# Side-chain swaps at a nanobody interface with a nucleotidyl transferase domain

A helical phenylalanine is the landmark of this site on the target, a polymerase nucleotidyl transferase domain-containing protein. The starting nanobody both packs against it and hydrogen-bonds to its backbone. Every structure and outcome described here is a computational prediction, not a measurement.

Target sequence: MKEIKEITKKDVQDAEIYLYGSVVEGDYSIGLSDIDVAIVSDVFEDRNRKLEFFGKITKKFFDSPFEFHILTKKEWKMSKRFIRKYRRLDLIT

Starting nanobody: EVQLLESGGGEVQPGGSLRLSCAASGFPIFLKVMSWYRQAPGKQREWVSHIDTDGITEYAESVKGRFTISRDNAKNTLYLQMSSLRAEDTAVYYCARLRRGSVTEISVWGQGTLVTVKP

Structure prediction before any mutation:
Amino acid sequence: MKEIKEITKKDVQDAEIYLYGSVVEGDYSIGLSDIDVAIVSDVFEDRNRKLEFFGKITKKFFDSPFEFHILTKKEWKMSKRFIRKYRRLDLIT
Amino acid sequence: EVQLLESGGGEVQPGGSLRLSCAASGFPIFLKVMSWYRQAPGKQREWVSHIDTDGITEYAESVKGRFTISRDNAKNTLYLQMSSLRAEDTAVYYCARLRRGSVTEISVWGQGTLVTVKP
């Protein structure tokens, strides 16, 4: 988790990072659990920036339980309507 | 919790049309590859169609030109518009969410909705 934050903030300083999915919601079974990671910034309105960052993060976390979603703020606002529980990674106390 | 709930199944005459709906809860449908499968009596469950996160669609050859997959992101609902229905389309139809990085593995199944095309 710390590495996701470091890589993201180095490339996209204003990014917000959210965790959700079956593990975060407590609805998982062994072998089927996943962690959805939303990486949110309006720099991703540029499709080339979105694709470049997606390739970078997925290559780094190859064969991990993470599924990355590279989103604008508008896309994240729409997504939140359908997510029961999420946690913000980039505001660790 | 994550759920998929199909509706719109029923009996229809050959050549008829039906629209299946799949209401998703617990996740945003447009961030996952979504698909329709069907299972006829005595047969294995088979892939019918999918729509990816970019809205690109694909269809099994047996339904191409007759079925249309779509979604409404604001309603978080997946659709299958079926037309020119035939007896061999009789099956239980399932809404499914693909597992990340897979074209074949399903992470969530719906309960199914029965479509019967009368002989």

Numbering is sequential along each chain, without an antibody scheme. Initially, the binder's CDR1 loop covers that phenylalanine, Phe82, and nearby hydrophobic target residues, while its Lys32 forms salt bridges with target Asp36 and Glu67. CDR3 meets the target from Ser64 to Glu67. Each design applies swaps to the running best, beginning with the starting nanobody.

## 1. R100T

R100T, in CDR3, is predicted to impair binding. Binder Arg100 hydrogen-bonds to the backbone of target Ser64 and Phe66 and rests against Pro65 and Glu67. The threonine design cannot be placed reliably, perhaps because so short a side chain cannot reach that backbone.

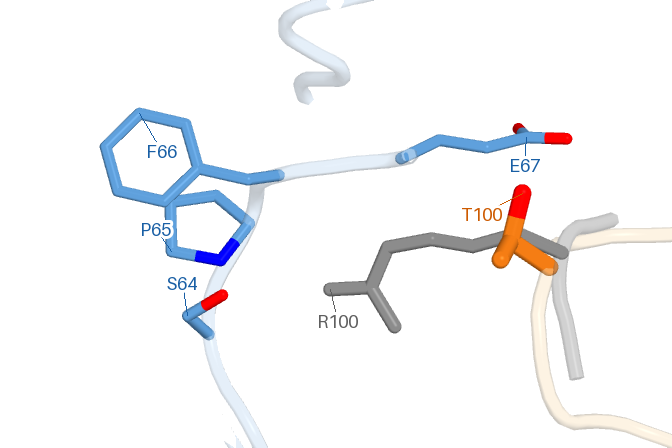
R100T beside target Ser64 to Glu67, with the old side chain gray, the new one orange and target residues blue. Dashes in these pictures mark polar contacts in a single prediction; some don't hold up in repeat predictions, and the text doesn't count them.

## 2. G26D+P28T

With G26D+P28T in CDR1, the modelled interface deteriorates. Binder Gly26 makes a main-chain hydrogen bond with target Phe82, and the Pro28 ring lies against target Ser79, Phe82 and Ile83. No dependable complex emerges after the swaps, and their effects cannot be separated.

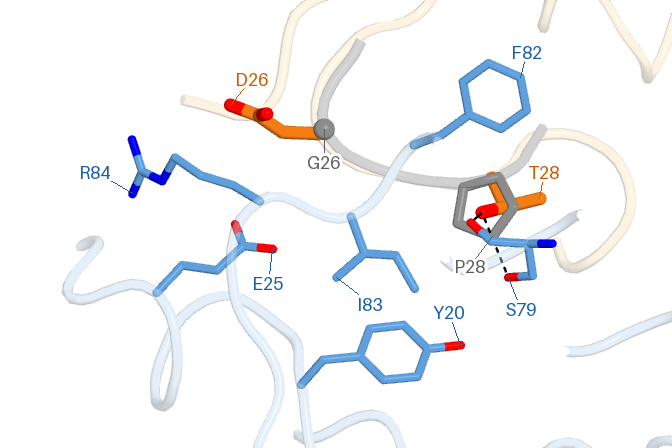
G26D+P28T with target Ser79, Phe82, Ile83 and Arg84.

## 3. F27W+R100N

F27W+R100N underperforms in silico. Binder Phe27 holds target Phe82 backbone to backbone, a bond that a larger ring has no obvious way to strengthen. Asparagine at 100 lacks arginine's reach and charge. Either swap could be responsible, and the binding mode is uncertain.

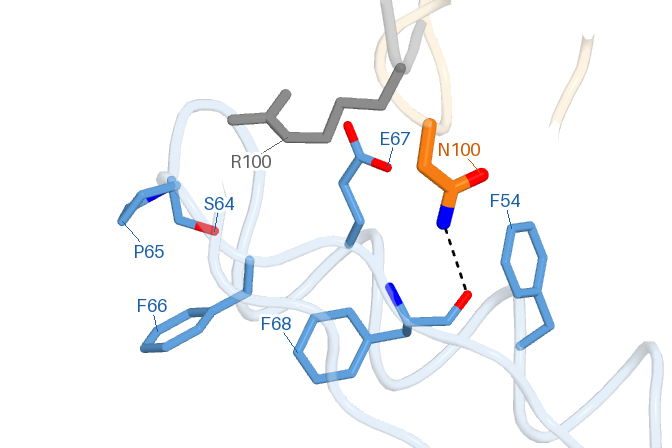
R100N with target Phe54 and Ser64 to Phe68.

## 4. P28Y+L31H

The CDR1 pair P28Y+L31H is predicted to impair binding. In the running best, Pro28 sits against the target helix, and Leu31 contacts target His69 and Leu71 on a strand. Extra bulk at 28 or polarity at 31 may disturb this packing, although the model settles on no clear arrangement.

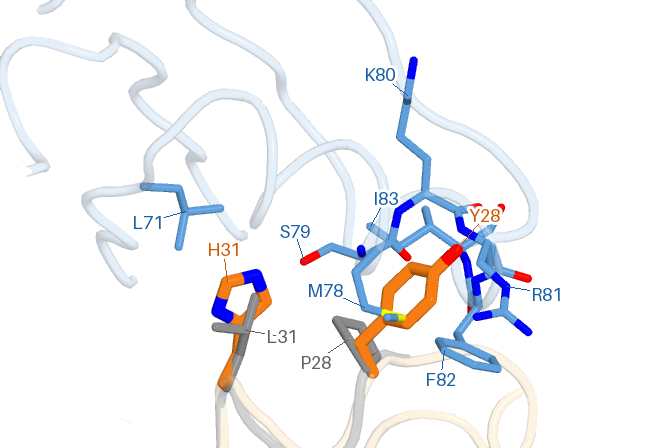
P28Y+L31H laid onto the earlier design's pose, near target Leu71, Ser79, Phe82 and Ile83.

## 5. P28H+L31V

The modelled interface deteriorates with P28H+L31V. Histidine puts a larger, polar ring where proline meets target Phe82 and Ile83, while valine stays hydrophobic but may fall short of target His69 and Leu71. Without a trustworthy pose, both explanations remain inferences.

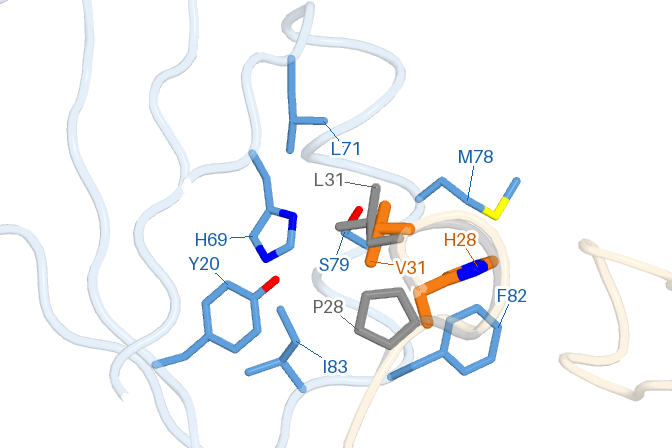
P28H+L31V superimposed on the earlier design's pose, near target His69, Leu71, Phe82 and Ile83.

## 6. F30I+R99V

F30I+R99V underperforms in silico, so the starting nanobody remains the running best. Binder Phe30 lies on target Met78 and Ser79, whereas Arg99 only grazes target Gly31 and Leu32. The new design docks ambiguously. Losing an aromatic face against methionine is a plausible cost, but the lost charge could also matter.

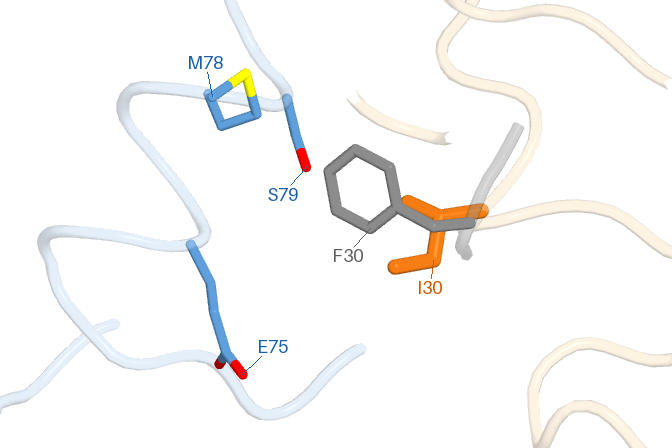
F30I with target Glu75, Met78 and Ser79.

## 7. R100K+G101Y

R100K+G101Y is predicted to improve binding and becomes the running best. Binder Gly101 has no lasting contact, but Tyr101 packs against target Phe54, Thr58 and Glu67 and hydrogen-bonds to the Phe68 backbone. Binder Lys100 retains the bond to the target's Ser64 backbone, loses that to Phe66, and lies along Pro65 to Glu67. Tyrosine seems well suited to a patch offering both nonpolar surface and an available backbone group, though its contribution is not isolated here.

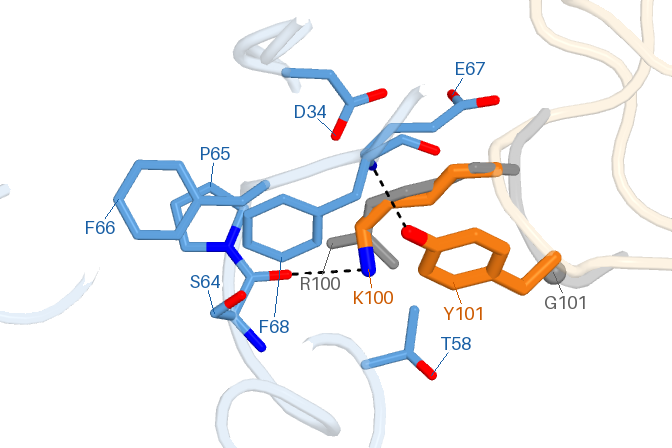
R100K+G101Y with target Asp34, Thr58 and Ser64 to Phe68.

## 8. F30W+R99P

With F30W+R99P, the modelled interface deteriorates sharply. In the running best, Phe30 contacts target Met78, Ser79 and Phe82, and Arg99 now forms a salt bridge with target Asp34. Proline cannot make that bridge and may distort CDR3, but this paired design yields no credible complex from which to assign the loss.

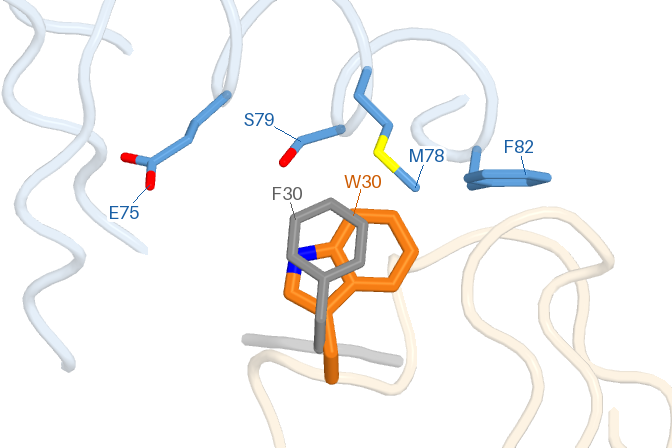
F30W with target Glu75, Met78, Ser79 and Phe82.

## 9. P28F

P28F alone underperforms in silico by a wide margin. Binder Pro28 nestles among target Ser79, Phe82 and Ile83, and its replacement leaves the nanobody without a reliable placement. Hydrophobicity is evidently insufficient: proline's small size, its restraint on the loop, or both probably matter.

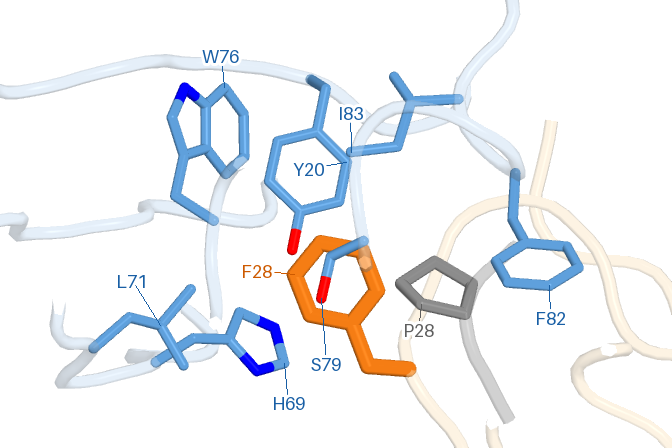
P28F among target Tyr20, Trp76, Ser79, Phe82 and Ile83.

## 10. G26D+F30W

The modelled interface improves with G26D+F30W, and both swaps are carried forward. Binder Gly26 by now only brushes target Phe82, whereas Asp26 packs against target Arg84, a complementary charge, though no salt bridge is seen. Binder Trp30 keeps the contacts with target Met78, Ser79 and Phe82 and adds a hydrogen bond to Ser79, which a phenyl ring cannot donate. This suggests that P28T and R99P are the liabilities in designs 2 and 8.

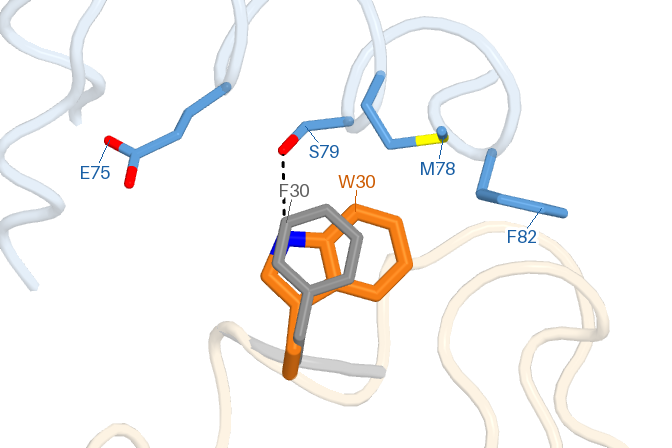
F30W with target Glu75, Met78, Ser79 and Phe82.

## 11. D26G+K100R

D26G+K100R, restoring the starting residues at both positions, is predicted to impair binding. Glycine gives up target Arg84, and binder Pro28 loses its packing against target Phe82. Arginine gains a salt bridge with target Asp34 and keeps the Ser64 backbone bond, but lacks the one lysine makes here to Phe62. An added salt bridge thus need not mean a better design.

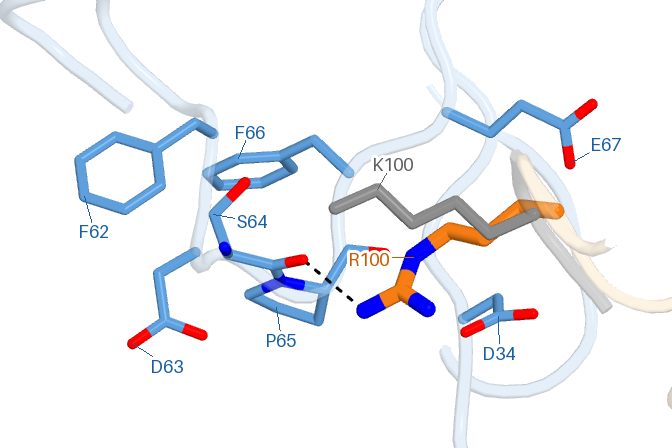
K100R with target Asp34 and Phe62 to Glu67.

## 12. L98G

L98G, in CDR3, outperforms in silico and becomes the running best. Neither leucine nor glycine touches the target consistently. Elsewhere, binder Lys100 gains contact with target Asp34, while binder Asp54 loses its salt bridge with target Arg47. These contacts do not clearly explain the gain; glycine may let the loop settle more easily.

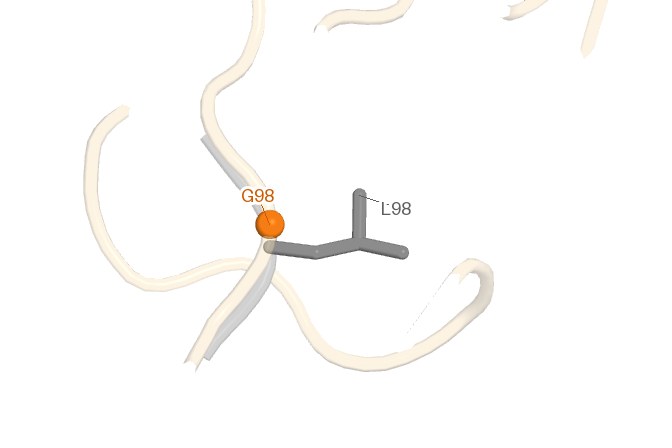
L98G, with no target residue close enough to be drawn.

## 13. D26G+K100R

Applied with Gly98 in place, D26G+K100R underperforms in silico. Binder Arg100 preserves lysine's contacts with target Asp34, Ser64 and Glu67 and adds hydrogen bonds with Phe66 and Glu67. Binder Gly26 loses target Arg84 and merely skims Phe82 and Ile83. That loss recurs from design 11 and may outweigh the new bonds, although neither swap is tested alone.

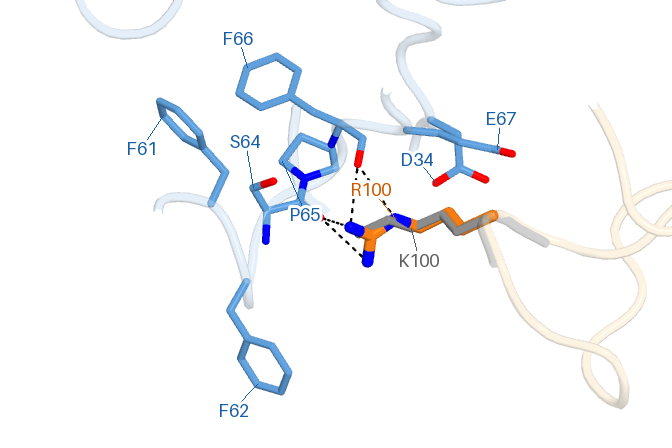
K100R with target Asp34, Ser64, Phe66 and Glu67.

## 14. K100F

The modelled interface deteriorates with K100F. Phenylalanine packs along target Asp34 and Pro65 to Glu67, and its main chain hydrogen-bonds to Glu67. However, the bond to the target's Ser64 backbone disappears, as does binder Arg99's packing against target Asp34. This acidic patch appears to favor a positive hydrogen-bond donor over more nonpolar contact.

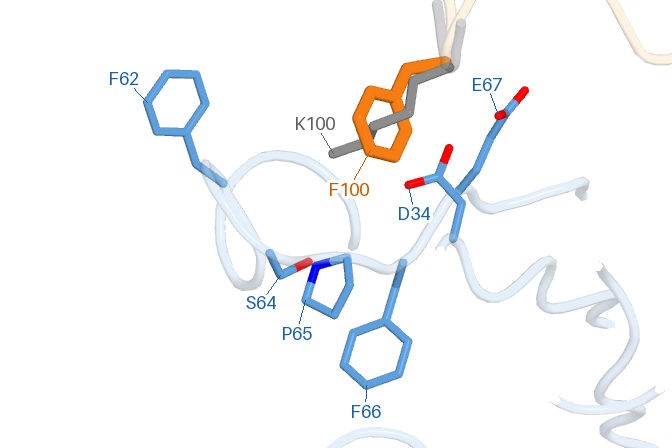
K100F with target Asp34, Phe62 and Ser64 to Glu67.

## 15. D26R+P28L

D26R+P28L is predicted to impair binding severely. Arginine brings a like charge to the position facing target Arg84, and leucine removes the compact ring fitted against target Ser79, Phe82 and Ile83. Repulsion and poor fit are both plausible, but no convincing pose is available to distinguish them.

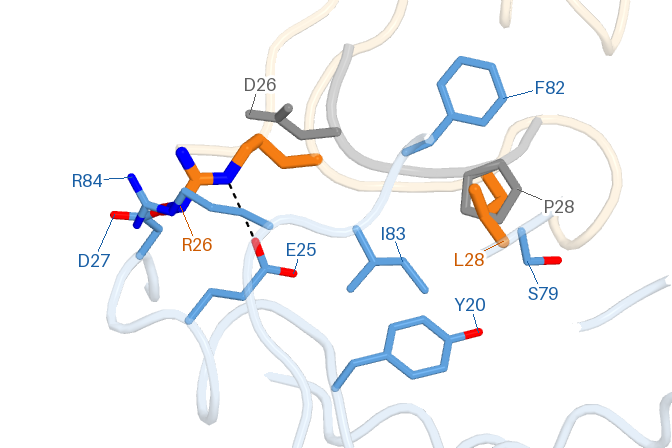
D26R+P28L with target Ser79, Phe82, Ile83 and Arg84.

## 16. K100R+Y101F

K100R+Y101F greatly underperforms in silico. Binder Phe101 still touches target Phe54 and Glu67 but loses Thr58 and the hydrogen bond to the Phe68 backbone. Binder Arg100 keeps the bond to target Ser64 and forms a salt bridge with Asp34. Since designs 11 and 13 carry K100R with smaller losses, the missing tyrosine hydroxyl is the likelier cause, though it is not isolated.

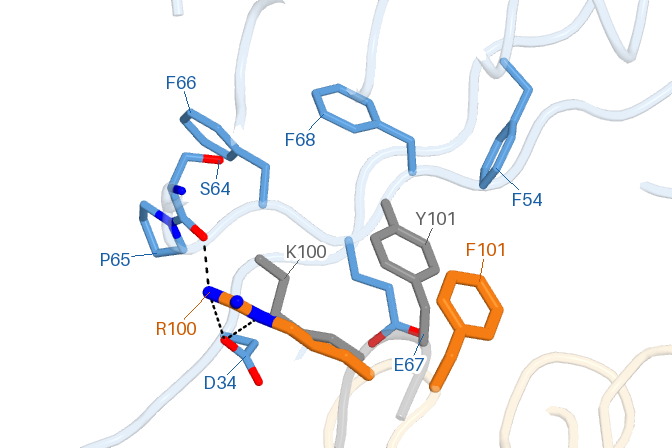
K100R+Y101F with target Asp34, Phe54 and Ser64 to Phe68.

## 17. D26T+L31Y

With D26T+L31Y, the modelled interface deteriorates steeply. Threonine removes the negative charge beside target Arg84, and tyrosine may be too large for leucine's place against target His69 and Leu71. The predicted complex is too uncertain to show which matters more.

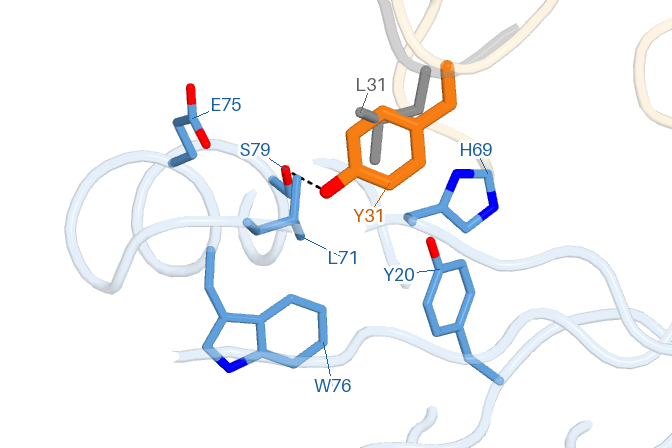
L31Y with target Tyr20, His69, Leu71 and Trp76.

## The final design and what the target favors

The overall best is design 12, which carries G26D+F30W+L98G+R100K+G101Y. It far outperforms the starting nanobody in silico, and its interface is predicted with confidence.

Final nanobody: EVQLLESGGGEVQPGGSLRLSCAASDFPIWLKVMSWYRQAPGKQREWVSHIDTDGITEYAESVKGRFTISRDNAKNTLYLQMSSLRAEDTAVYYCARGRKYSVTEISVWGQGTLVTVKP

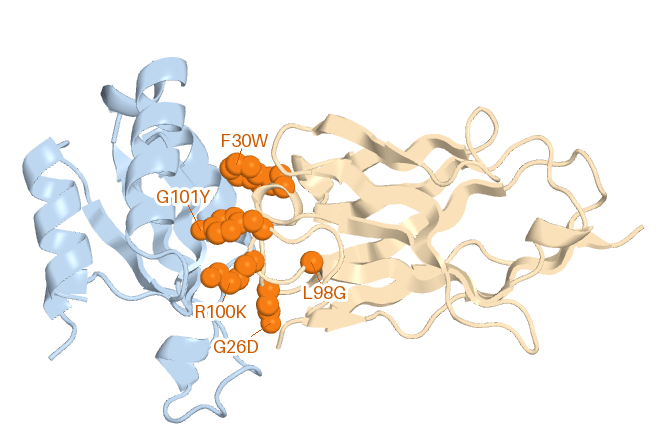
The whole final complex, with the target pale blue, the binder pale orange and side chains that differ from the start as orange spheres.

Around target Phe82, the predictions favor a closely fitted CDR1: backbone pairing through binder residue 27, a compact proline at 28, and support from framework Asn76. They also favor a broad aromatic at 30 against target Met78 and Ser79, and an aspartate at 26 beside target Arg84, although these gains arrive together and Trp30's hydrogen bond is absent from the final model. Binder Leu31 covers target His69 and Leu71, and Lys32, never varied, pairs with target Asp36 and Glu67.

In CDR3, the predictions favor long, positive side chains facing the target's acids: Arg99 toward target Asp34, and Lys100 toward target Asp34, Glu67 and the Ser64 backbone. Tyrosine at 101 supplies packing against target Phe54 and Thr58 and a hydroxyl for the Phe68 backbone, while glycine at 98 seems to help indirectly.

The clearest swaps to avoid in these models are bulky replacements for Pro28 and short or nonpolar residues at 100. Paired swaps also caution against replacing Leu31, placing proline at 99, or removing the hydroxyl of Tyr101.